# Designing a minibinder against a Caulobacter polyketide cyclase

Target, a Caulobacter polyketide cyclase (possibly a single domain of it): MLTSRLVLTARPEFAFKLLANSSGYADWAPFLTISPTAKGPDPDRMDFSIRINQMKKPLVLSGKITDREPHSVIAWSIGARGAFQLHERFTIKRAAAGSLIIHELAFDGLLRRLIGSPLQRLYAPVFHALDRALVRRLGAAKRLR

Starting binder, 69 residues: MKVDAIVYEADGKKYATVPAIDGDNITTFFMQLDPAIDLDNATFSYDKDKNIIYVYDGGDEPVDQYPKQ

The predicted pose of the binder on its target:
């Protein structure tokens, strides 16, 4: 399991608006594209296109948005061939600096004990890149230029 | 003045990445935090004149600074 905390001067409402806009991720996090899947009627089913490290082609995986609580939570799951799922969660709280985002990554499925550690190491750069991209987009750096 | 930060825990130790801006200059501070700091309460300020990051643990007085001297 990975966890980080973003201590932001931005308001929770602005952070939520950014994180809840699934189609807009590539604008501030170019390594991650989230788009509706063509199959079925479920509007929360998504294709996650993820560029890991310096791969020439992104990895495209199926998943779904699992939680959208206004101003407080955005979460998704990404499945790998049914045996392993990656759960990623952003919890947004009002805090003294402005907002606090708790960013969590967990693994689930029958194979989690066998391949969970290698997969966490593989995804960790994406996890940390999301944190850096969020600070860049939401952070005071824009205001201090 | 309060600034943004990423705080995290790895291998039983607590860390922060703090982008600090002085005009057109951006200096990112990487620091190891005191293990007693509650990461849910931690906040950061930047003194651009001294180029120091001050660390707070829920109070009005800093509990640490970076660089240390």
């Amino acid at each position: 399991m990975l966890t980080s905390r973003l201590v932001l001067t931005a308001r929770p409402e602005f952070a939520f608006k950014l994180l809840a806009n699934s189609s807009g991720y590539a604008d501030w996090a170019p390594f991650l594209t989230i788009s509706p899947t063509a199959k079925g009627p479920d509007p929360d089913r998504m294709d996650f296109s993820i560029r890991i490290n310096q791969m020439k082609k992104p990895l495209v995986l199926s998943g779904k948005i699992t939680d959208r609580e206004p101003h407080s939570v955005i979460a998704w799951s990404i499945g790998a061939r049914g045996a392993f799922q990656l759960h990623e969660r952003f919890t947004i709280k009002r805090a003294a600096a402005g907002s606090l985002i708790i960013h969590e990554l967990a693994f689930d499925g029958l194979l989690r004990r066998l391949i969970g550690s290698p997969l966490q190491r593989l995804y960790a750069p994406v996890f940390h890149a999301l944190d850096r991209a969020l600070v860049r987009r939401l952070g005071a750096a824009k205001r201090l230029r | 003045m309060k600034v943004d930060a990423i705080v995290y825990e790895a291998d039983g130790k607590k860390y922060a990445t703090v982008p600090a801006i002085d005009g057109d200059n951006i200096t990112t501070f990487f620091m190891q935090l005191d293990p007693a700091i509650d990461l849910d309460n931690a906040t950061f300020s930047y003194d651009k004149d001294k180029n120091i990051i001050y660390v707070y643990d829920g109070g009005d007085e800093p509990v640490d600074q970076y660089p240390k001297q």

The site combines a target strand with a nearby helix. The binder's second strand pairs with the target's through backbone hydrogen bonds at target Arg5 and Val7. Binder Ile6 rests between target Leu6 and the helix residues Asp131, Arg132 and Val135, while binder loops reach target Arg5, Thr9 and Ala97.

Every structure and binding outcome here is computed, not measured. Each trial changes the binder and is compared with the baseline, the best design up to that point.

## 1. Position 4

Threonine in place of Asp4 is predicted to be very harmful. From its loop, the aspartate hydrogen-bonds to target Thr9, including its backbone, and lies against target Leu8 and Val135. Threonine keeps Leu8 and touches target Gly139, but loses Val135 and the hydrogen bonds. Its branched side chain probably cannot place a polar group where Thr9 needs one. The baseline stays.

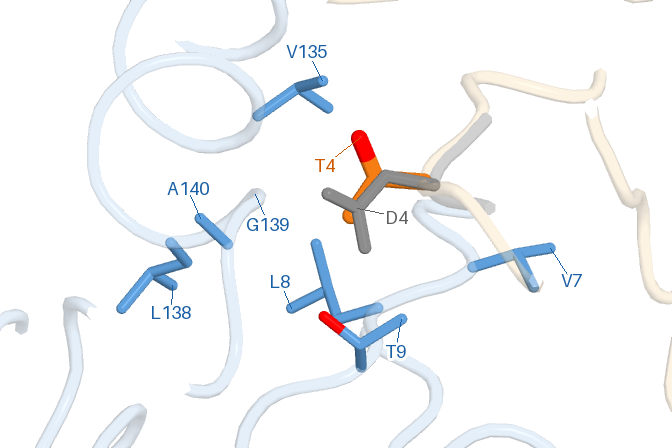
Threonine in place of Asp4 near target Leu8, Thr9 and Val135, with the old side chain gray, the new one orange and target residues blue. Dashes in these pictures mark polar contacts in a single prediction; the discussion ignores those that don't recur across predictions.

## 2. Position 40

With leucine in place of Asp40, the predicted effect is severely harmful. This loop aspartate forms a salt bridge with target Arg5, and without it the binder cannot be placed reliably. A hydrocarbon side chain likely suits this charged patch poorly, and the aspartate is kept.

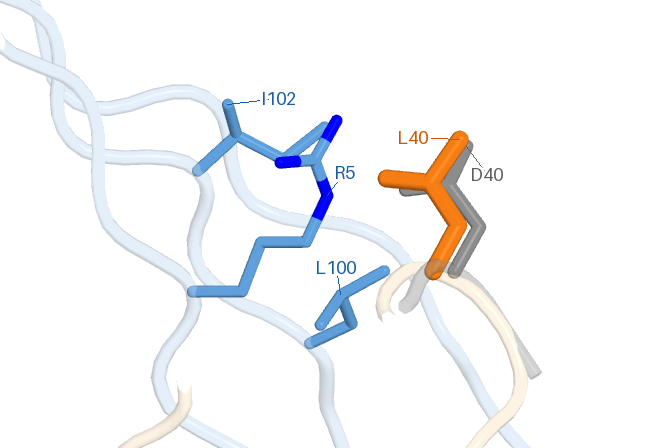
Leucine in place of Asp40, overlaid on the baseline pose near target Arg5 and Leu100.

## 3. Positions 6 and 39

Alanine in place of Ile6 and aspartate in place of Leu39 are together predicted to be very harmful. No dependable binding position emerges. Ile6 fills the space between the target's strand and helix, whereas Leu39, in a loop, only grazes target Arg5. The lost isoleucine is the likelier cause, but the pair cannot establish that. Both changes are dropped.

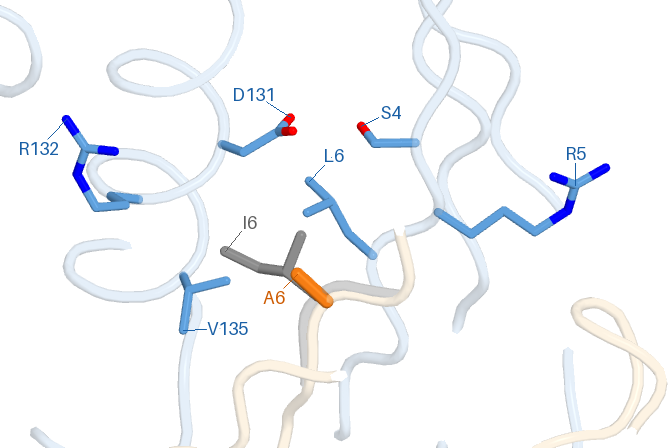
Alanine in place of Ile6, overlaid on the baseline pose beside target Leu6, Asp131, Arg132 and Val135.

## 4. Position 17

Glutamate in place of Thr17 is predicted to be helpful. The threonine, on the binder's third strand, has no lasting contact with the target. Glutamate is longer and negatively charged, and forms a salt bridge with Arg132 on the target helix, a plausible source of the gain. This design becomes the baseline.

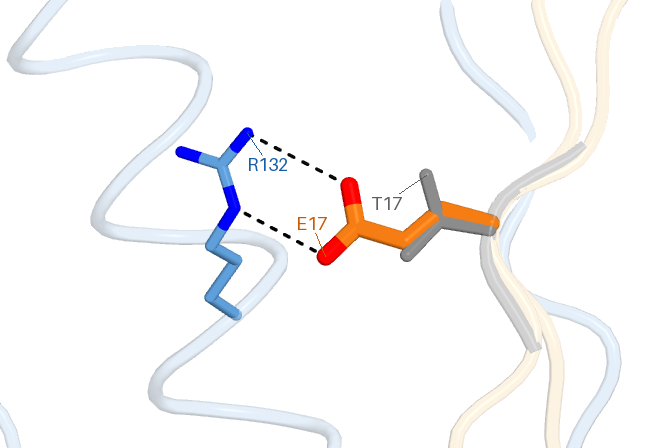
Glutamate in place of Thr17, with target Arg132.

## 5. Positions 6, 17, 21 and 44

This trial puts leucine in place of Ile6, tryptophan in place of Glu17, valine in place of Ile21 and leucine in place of Phe44. The set is predicted to be highly harmful and leaves the binder's placement uncertain. It reshapes the side chain against the target helix and removes the charge that pairs with target Arg132. Ile21 and Phe44 only brush the target in the baseline. No single change can be blamed, and none is kept.

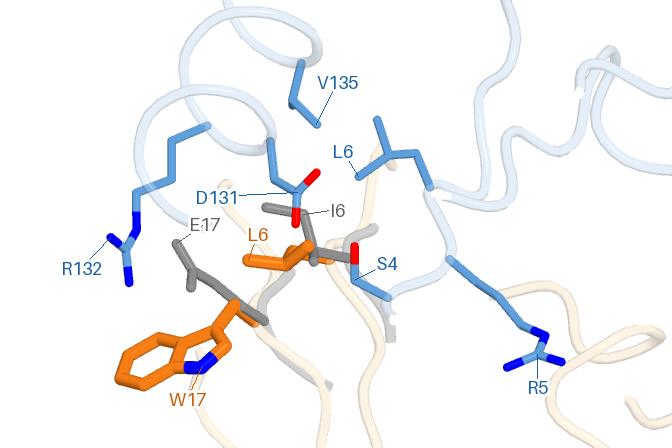
Leucine in place of Ile6 and tryptophan in place of Glu17, overlaid on the baseline pose near target Leu6, Arg132 and Val135.

## 6. Position 6

On its own, alanine in place of Ile6 is predicted to be very harmful. Isoleucine contacts target Leu6, Asp131, Arg132 and Val135, while the alanine variant has no reliable docking position. A methyl group presumably leaves too much of that space empty. Ile6 stays, and its loss alone could account for trial 3.

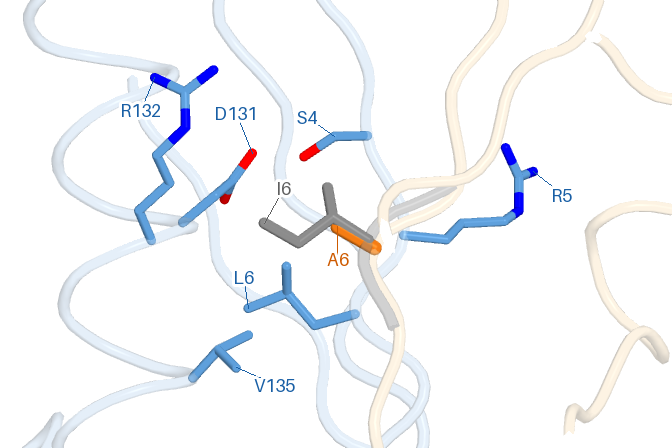
Alanine in place of Ile6, superimposed on the baseline pose among target Leu6, Asp131, Arg132 and Val135.

## 7. Positions 2, 7, 40 and 44

Arginine in place of Lys2, threonine in place of Val7, tyrosine in place of Asp40 and leucine in place of Phe44 make a strongly harmful combination in the prediction. The binder adopts a different pose, with none of these residues holding a stable target contact. Gone are binder Val7's strand pairing and packing, and Asp40's salt bridge with target Arg5. Those losses may matter more than the faint contacts of Lys2 and Phe44. The baseline stands.

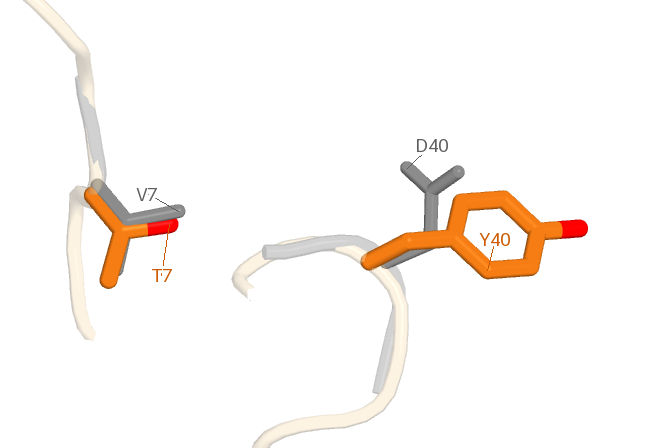
Threonine in place of Val7 and tyrosine in place of Asp40, with the old binder overlaid on the new pose and no target residue close enough to draw.

## 8. Positions 5 and 42

Leucine in place of Ala5, with valine in place of Ala42, is predicted to be harmless but no improvement. Leu5 retains the backbone hydrogen bond to target Val7 and adds side-chain packing there, while loop position 42 remains peripheral. Other contacts shift: binder Leu39 gains packing, and binder Val7 and Tyr8 lose theirs. These effects may cancel, and neither change is adopted.

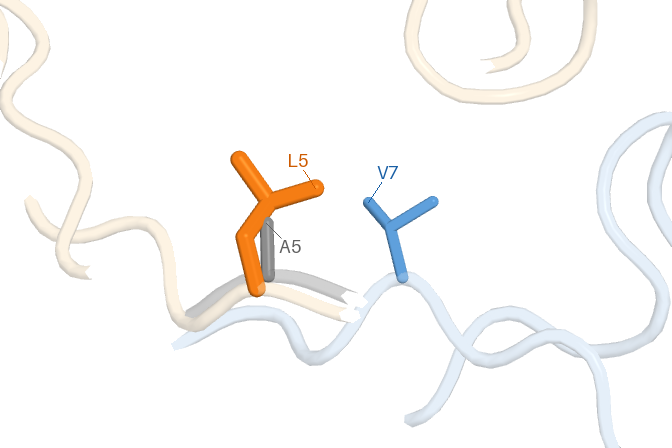
Leucine in place of Ala5, beside target Val7.

## 9. Positions 4 and 7

The prediction for arginine in place of Asp4 and glutamate in place of Val7 is very harmful, with no trustworthy arrangement of the complex. Arginine is long and positive, so it is unlikely to reproduce the aspartate's hydrogen bonds to target Thr9. Glutamate puts a charge where valine lies against target Arg5 and Val7. Their effects cannot be separated, and both are discarded.

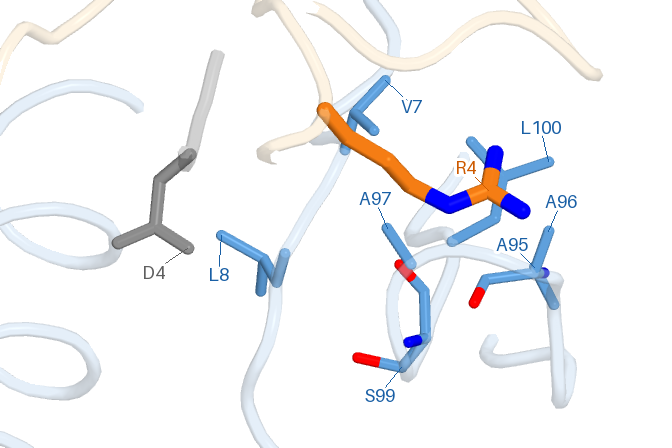
Arginine in place of Asp4, overlaid on the baseline pose, with target Val7, Leu8 and Ala95 to Ala97.

## 10. Position 52

Threonine in place of Ile52 is predicted to be harmless, leaving binding about the same. Neither side chain, on the binder's sixth strand, makes a sustained target contact, so the added polarity has little to act on. The baseline is unchanged.

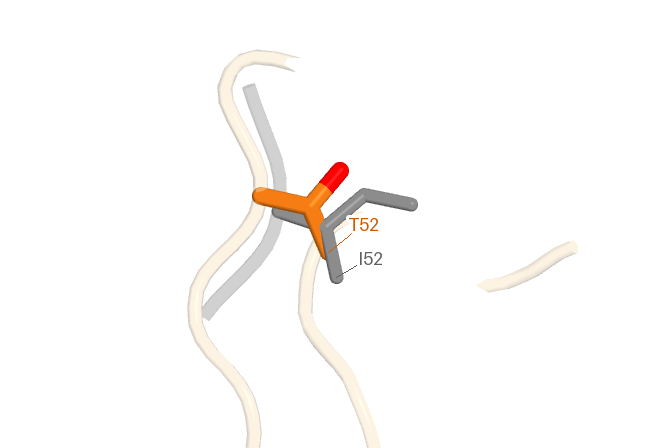
Threonine in place of Ile52, with no target residue near enough to show.

## 11. Positions 4 and 10

Together, asparagine in place of Asp4 and lysine in place of Ala10 are predicted to be helpful. Asparagine keeps the hydrogen bonds to target Thr9 and the contact with target Leu8. It also lies against target Val135 and hydrogen-bonds to its backbone, which fits an amide's ability to donate as well as accept. Binder Thr43 and Phe44 gain packing, while Tyr8 loses it.

Position 10 does not engage the target before or after, so Asn4 is the likelier contributor, though it is not tested alone. Both changes enter the baseline.

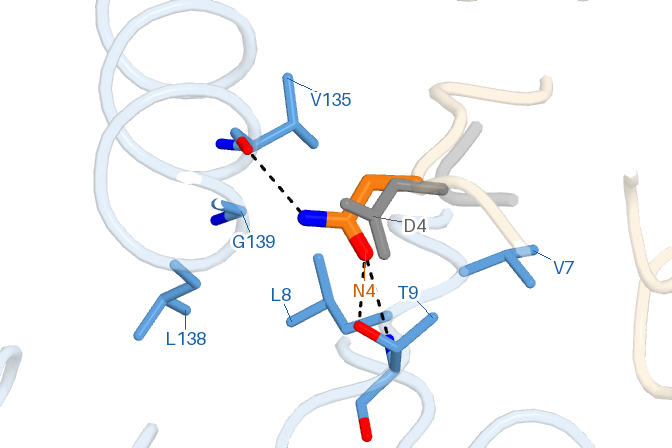
Asparagine in place of Asp4, with target Leu8, Thr9 and Val135.

## 12. Positions 34, 40, 52 and 64

Here the binder takes serine in place of Asp34, glutamate in place of Asp40, threonine in place of Ile52 and leucine in place of Asp64. The result is predicted to be helpful.

Only position 40 has steady target contacts. The longer glutamate trades the salt bridge with target Arg5 for one with target Lys93, and its backbone hydrogen-bonds to target Ala96. Binder Leu39 now settles against target Arg5, Val7 and Leu100, although binder Val7 loses some packing. This resettling of the loop may explain the gain, but no change is isolated as its cause. All four carry forward.

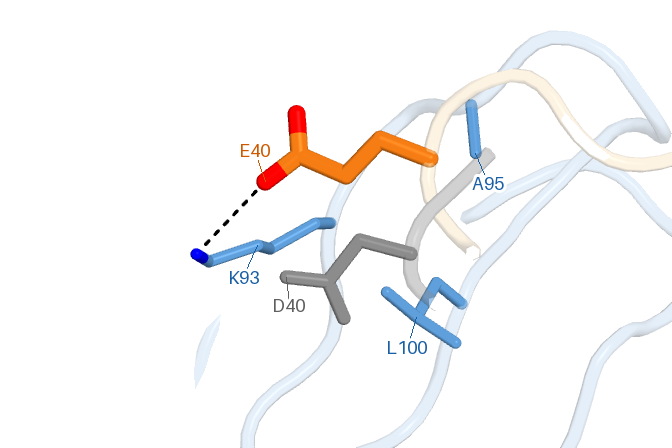
Glutamate in place of Asp40 near target Lys93, Ala95 and Leu100, with the old binder overlaid on the new pose.

## 13. Positions 6, 7, 41 and 42

Alanine in place of Ile6, glutamate in place of Val7, aspartate in place of Asn41 and isoleucine in place of Ala42 are predicted to be harmful as a group. Glu7 preserves the strand pairing and adds a salt bridge with target Arg5, but Ala6 merely skims the surface that isoleucine covers. Binder Glu17 loses its salt bridge, and positions 41 and 42 stay marginal. The new charge pair apparently cannot offset these losses, so the baseline holds.

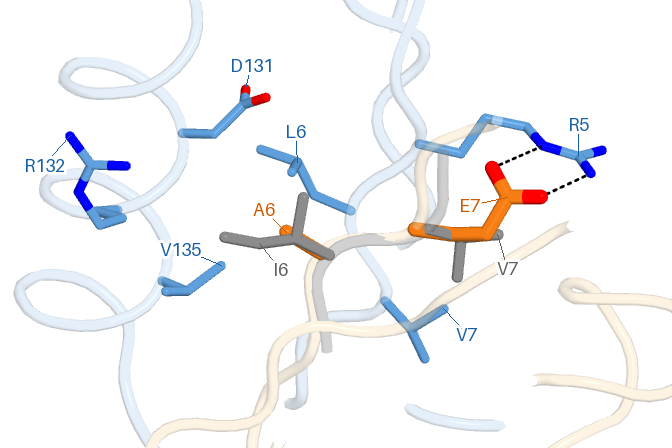
Alanine in place of Ile6 and glutamate in place of Val7, with target Arg5, Leu6, Arg132 and Val135.

## 14. Positions 2 and 44

With alanine in place of Lys2 and isoleucine in place of Phe44, the predicted effect is harmless, with no gain. Position 2 remains at the fringe, and isoleucine takes over the hydrophobic contact with target Val7. Binder Glu17's salt bridge disappears at no evident cost, suggesting that this baseline does not depend on it. Neither change is retained.

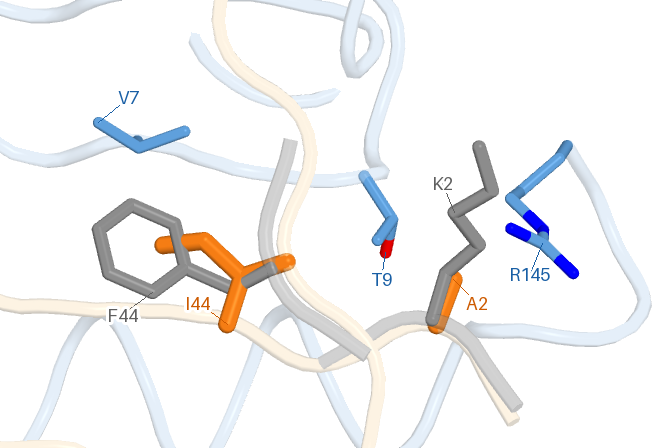
Isoleucine in place of Phe44 and alanine in place of Lys2, with target Val7, Thr9 and Arg145.

## 15. Positions 5 and 6

Glutamate in place of Ala5 plus lysine in place of Ile6 is predicted to be severely harmful. The binder no longer has a well-defined position. Both charges land on the pairing strand, one beside target Val7 and the other in the space next to target Leu6 and Val135. Burying them is probably costly, and the pair is rejected.

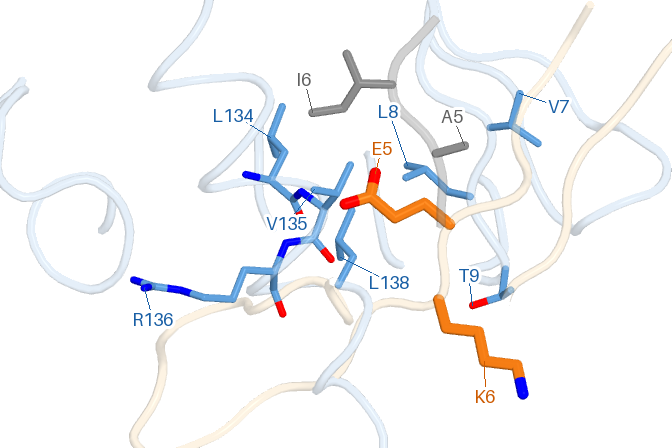
Lysine in place of Ile6 and glutamate in place of Ala5, overlaid on the baseline pose, with target Val7, Leu8 and Val135.

## 16. Position 40

Asparagine in place of Glu40 is predicted to be harmless, performing about as well as the baseline. The salt bridge with target Lys93 goes, the backbone hydrogen bond to target Ala96 remains, and binder Ile21 gains contact with target Gly139. Given the leucine result in trial 2, polarity may matter more here than charge. Glu40 is kept.

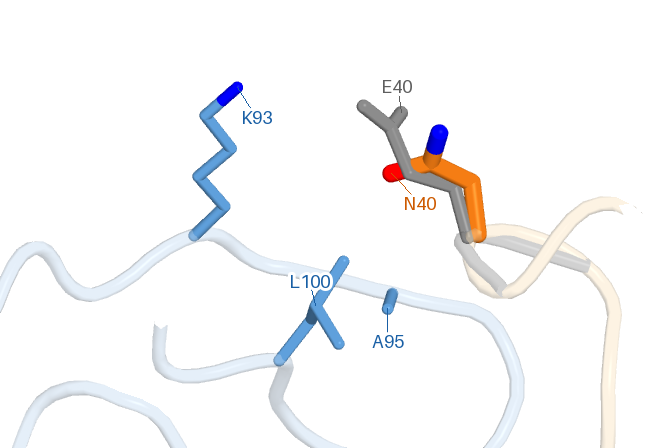
Asparagine in place of Glu40, near target Lys93, Ala95 and Leu100.

## 17. Positions 5 and 39

Isoleucine in place of Ala5, combined with proline in place of Leu39, is predicted to be harmful. Ile5 keeps its backbone hydrogen bond and adds packing on target Val7, much as leucine does in trial 8. Proline retains contact with target Arg5 but loses target Val7 and Leu100. Its short, rigid ring is the more likely culprit, though it is not tested separately. The baseline stays.

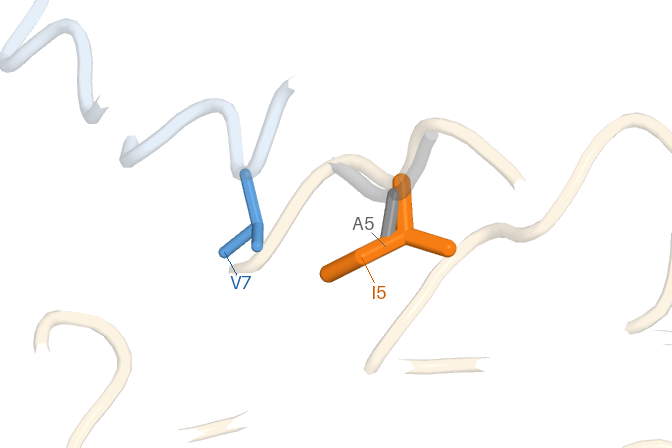
Isoleucine in place of Ala5, next to target Val7.

## 18. Positions 17 and 42

Tryptophan in place of Glu17 and methionine in place of Ala42 make a harmful pair in the prediction. Tryptophan lies against target Arg132 but cannot form a salt bridge. Met42 hardly engages the target, and binder Leu39 loses contact with target Val7. Either loss could contribute, and neither change is kept.

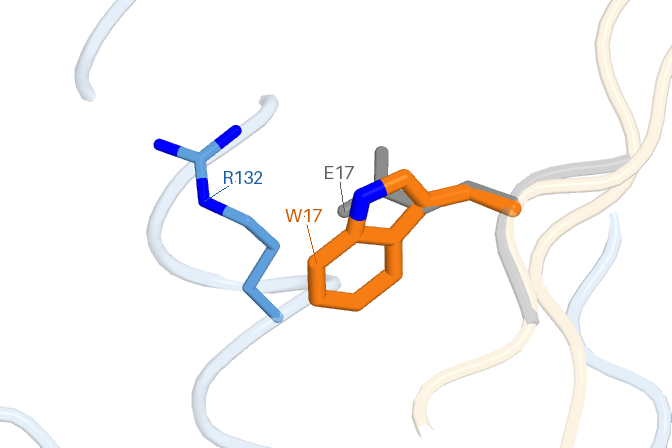
Tryptophan in place of Glu17, with target Arg132.

## The best design

The design from trial 12 is the best overall, with a confidently modelled interface and far better predicted binding than the start. It carries Asn4, Lys10, Glu17, Ser34, Glu40, Thr52 and Leu64.

Final binder: MKVNAIVYEKDGKKYAEVPAIDGDNITTFFMQLSPAIDLENATFSYDKDKNTIYVYDGGDEPVLQYPKQ

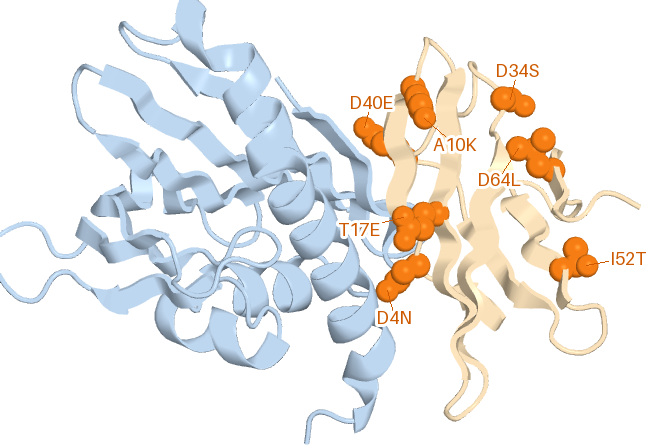
The final complex, with the target pale blue, the binder pale orange and side chains that differ from the start as orange spheres.

## What this target wants

The predictions favor a binder strand that pairs with target Arg5 and Val7 through binder positions 5 and 7, with isoleucine at position 6 filling the space between target Leu6 and the helix. At position 4 they favor a compact hydrogen-bonding side chain, with asparagine reaching both target Thr9 and Val135.

Around this core, the models prefer glutamate at 17 facing target Arg132, leucine at 39 against target Val7 and Leu100, and a polar residue at 40. Position 44 accepts phenylalanine or isoleucine, while binder Pro19 and Thr43 add packing on target Val135 and on Ala96 and Ala97, respectively.

The predictions argue against shrinking Ile6, threonine at 4 and leucine at 40. With less certainty, because they appear only in combinations, they also disfavor charges at 5 and 6, arginine at 4, tryptophan at 17 and proline at 39. Extra bulk at 5 or 42 brings no predicted benefit in the combinations tried.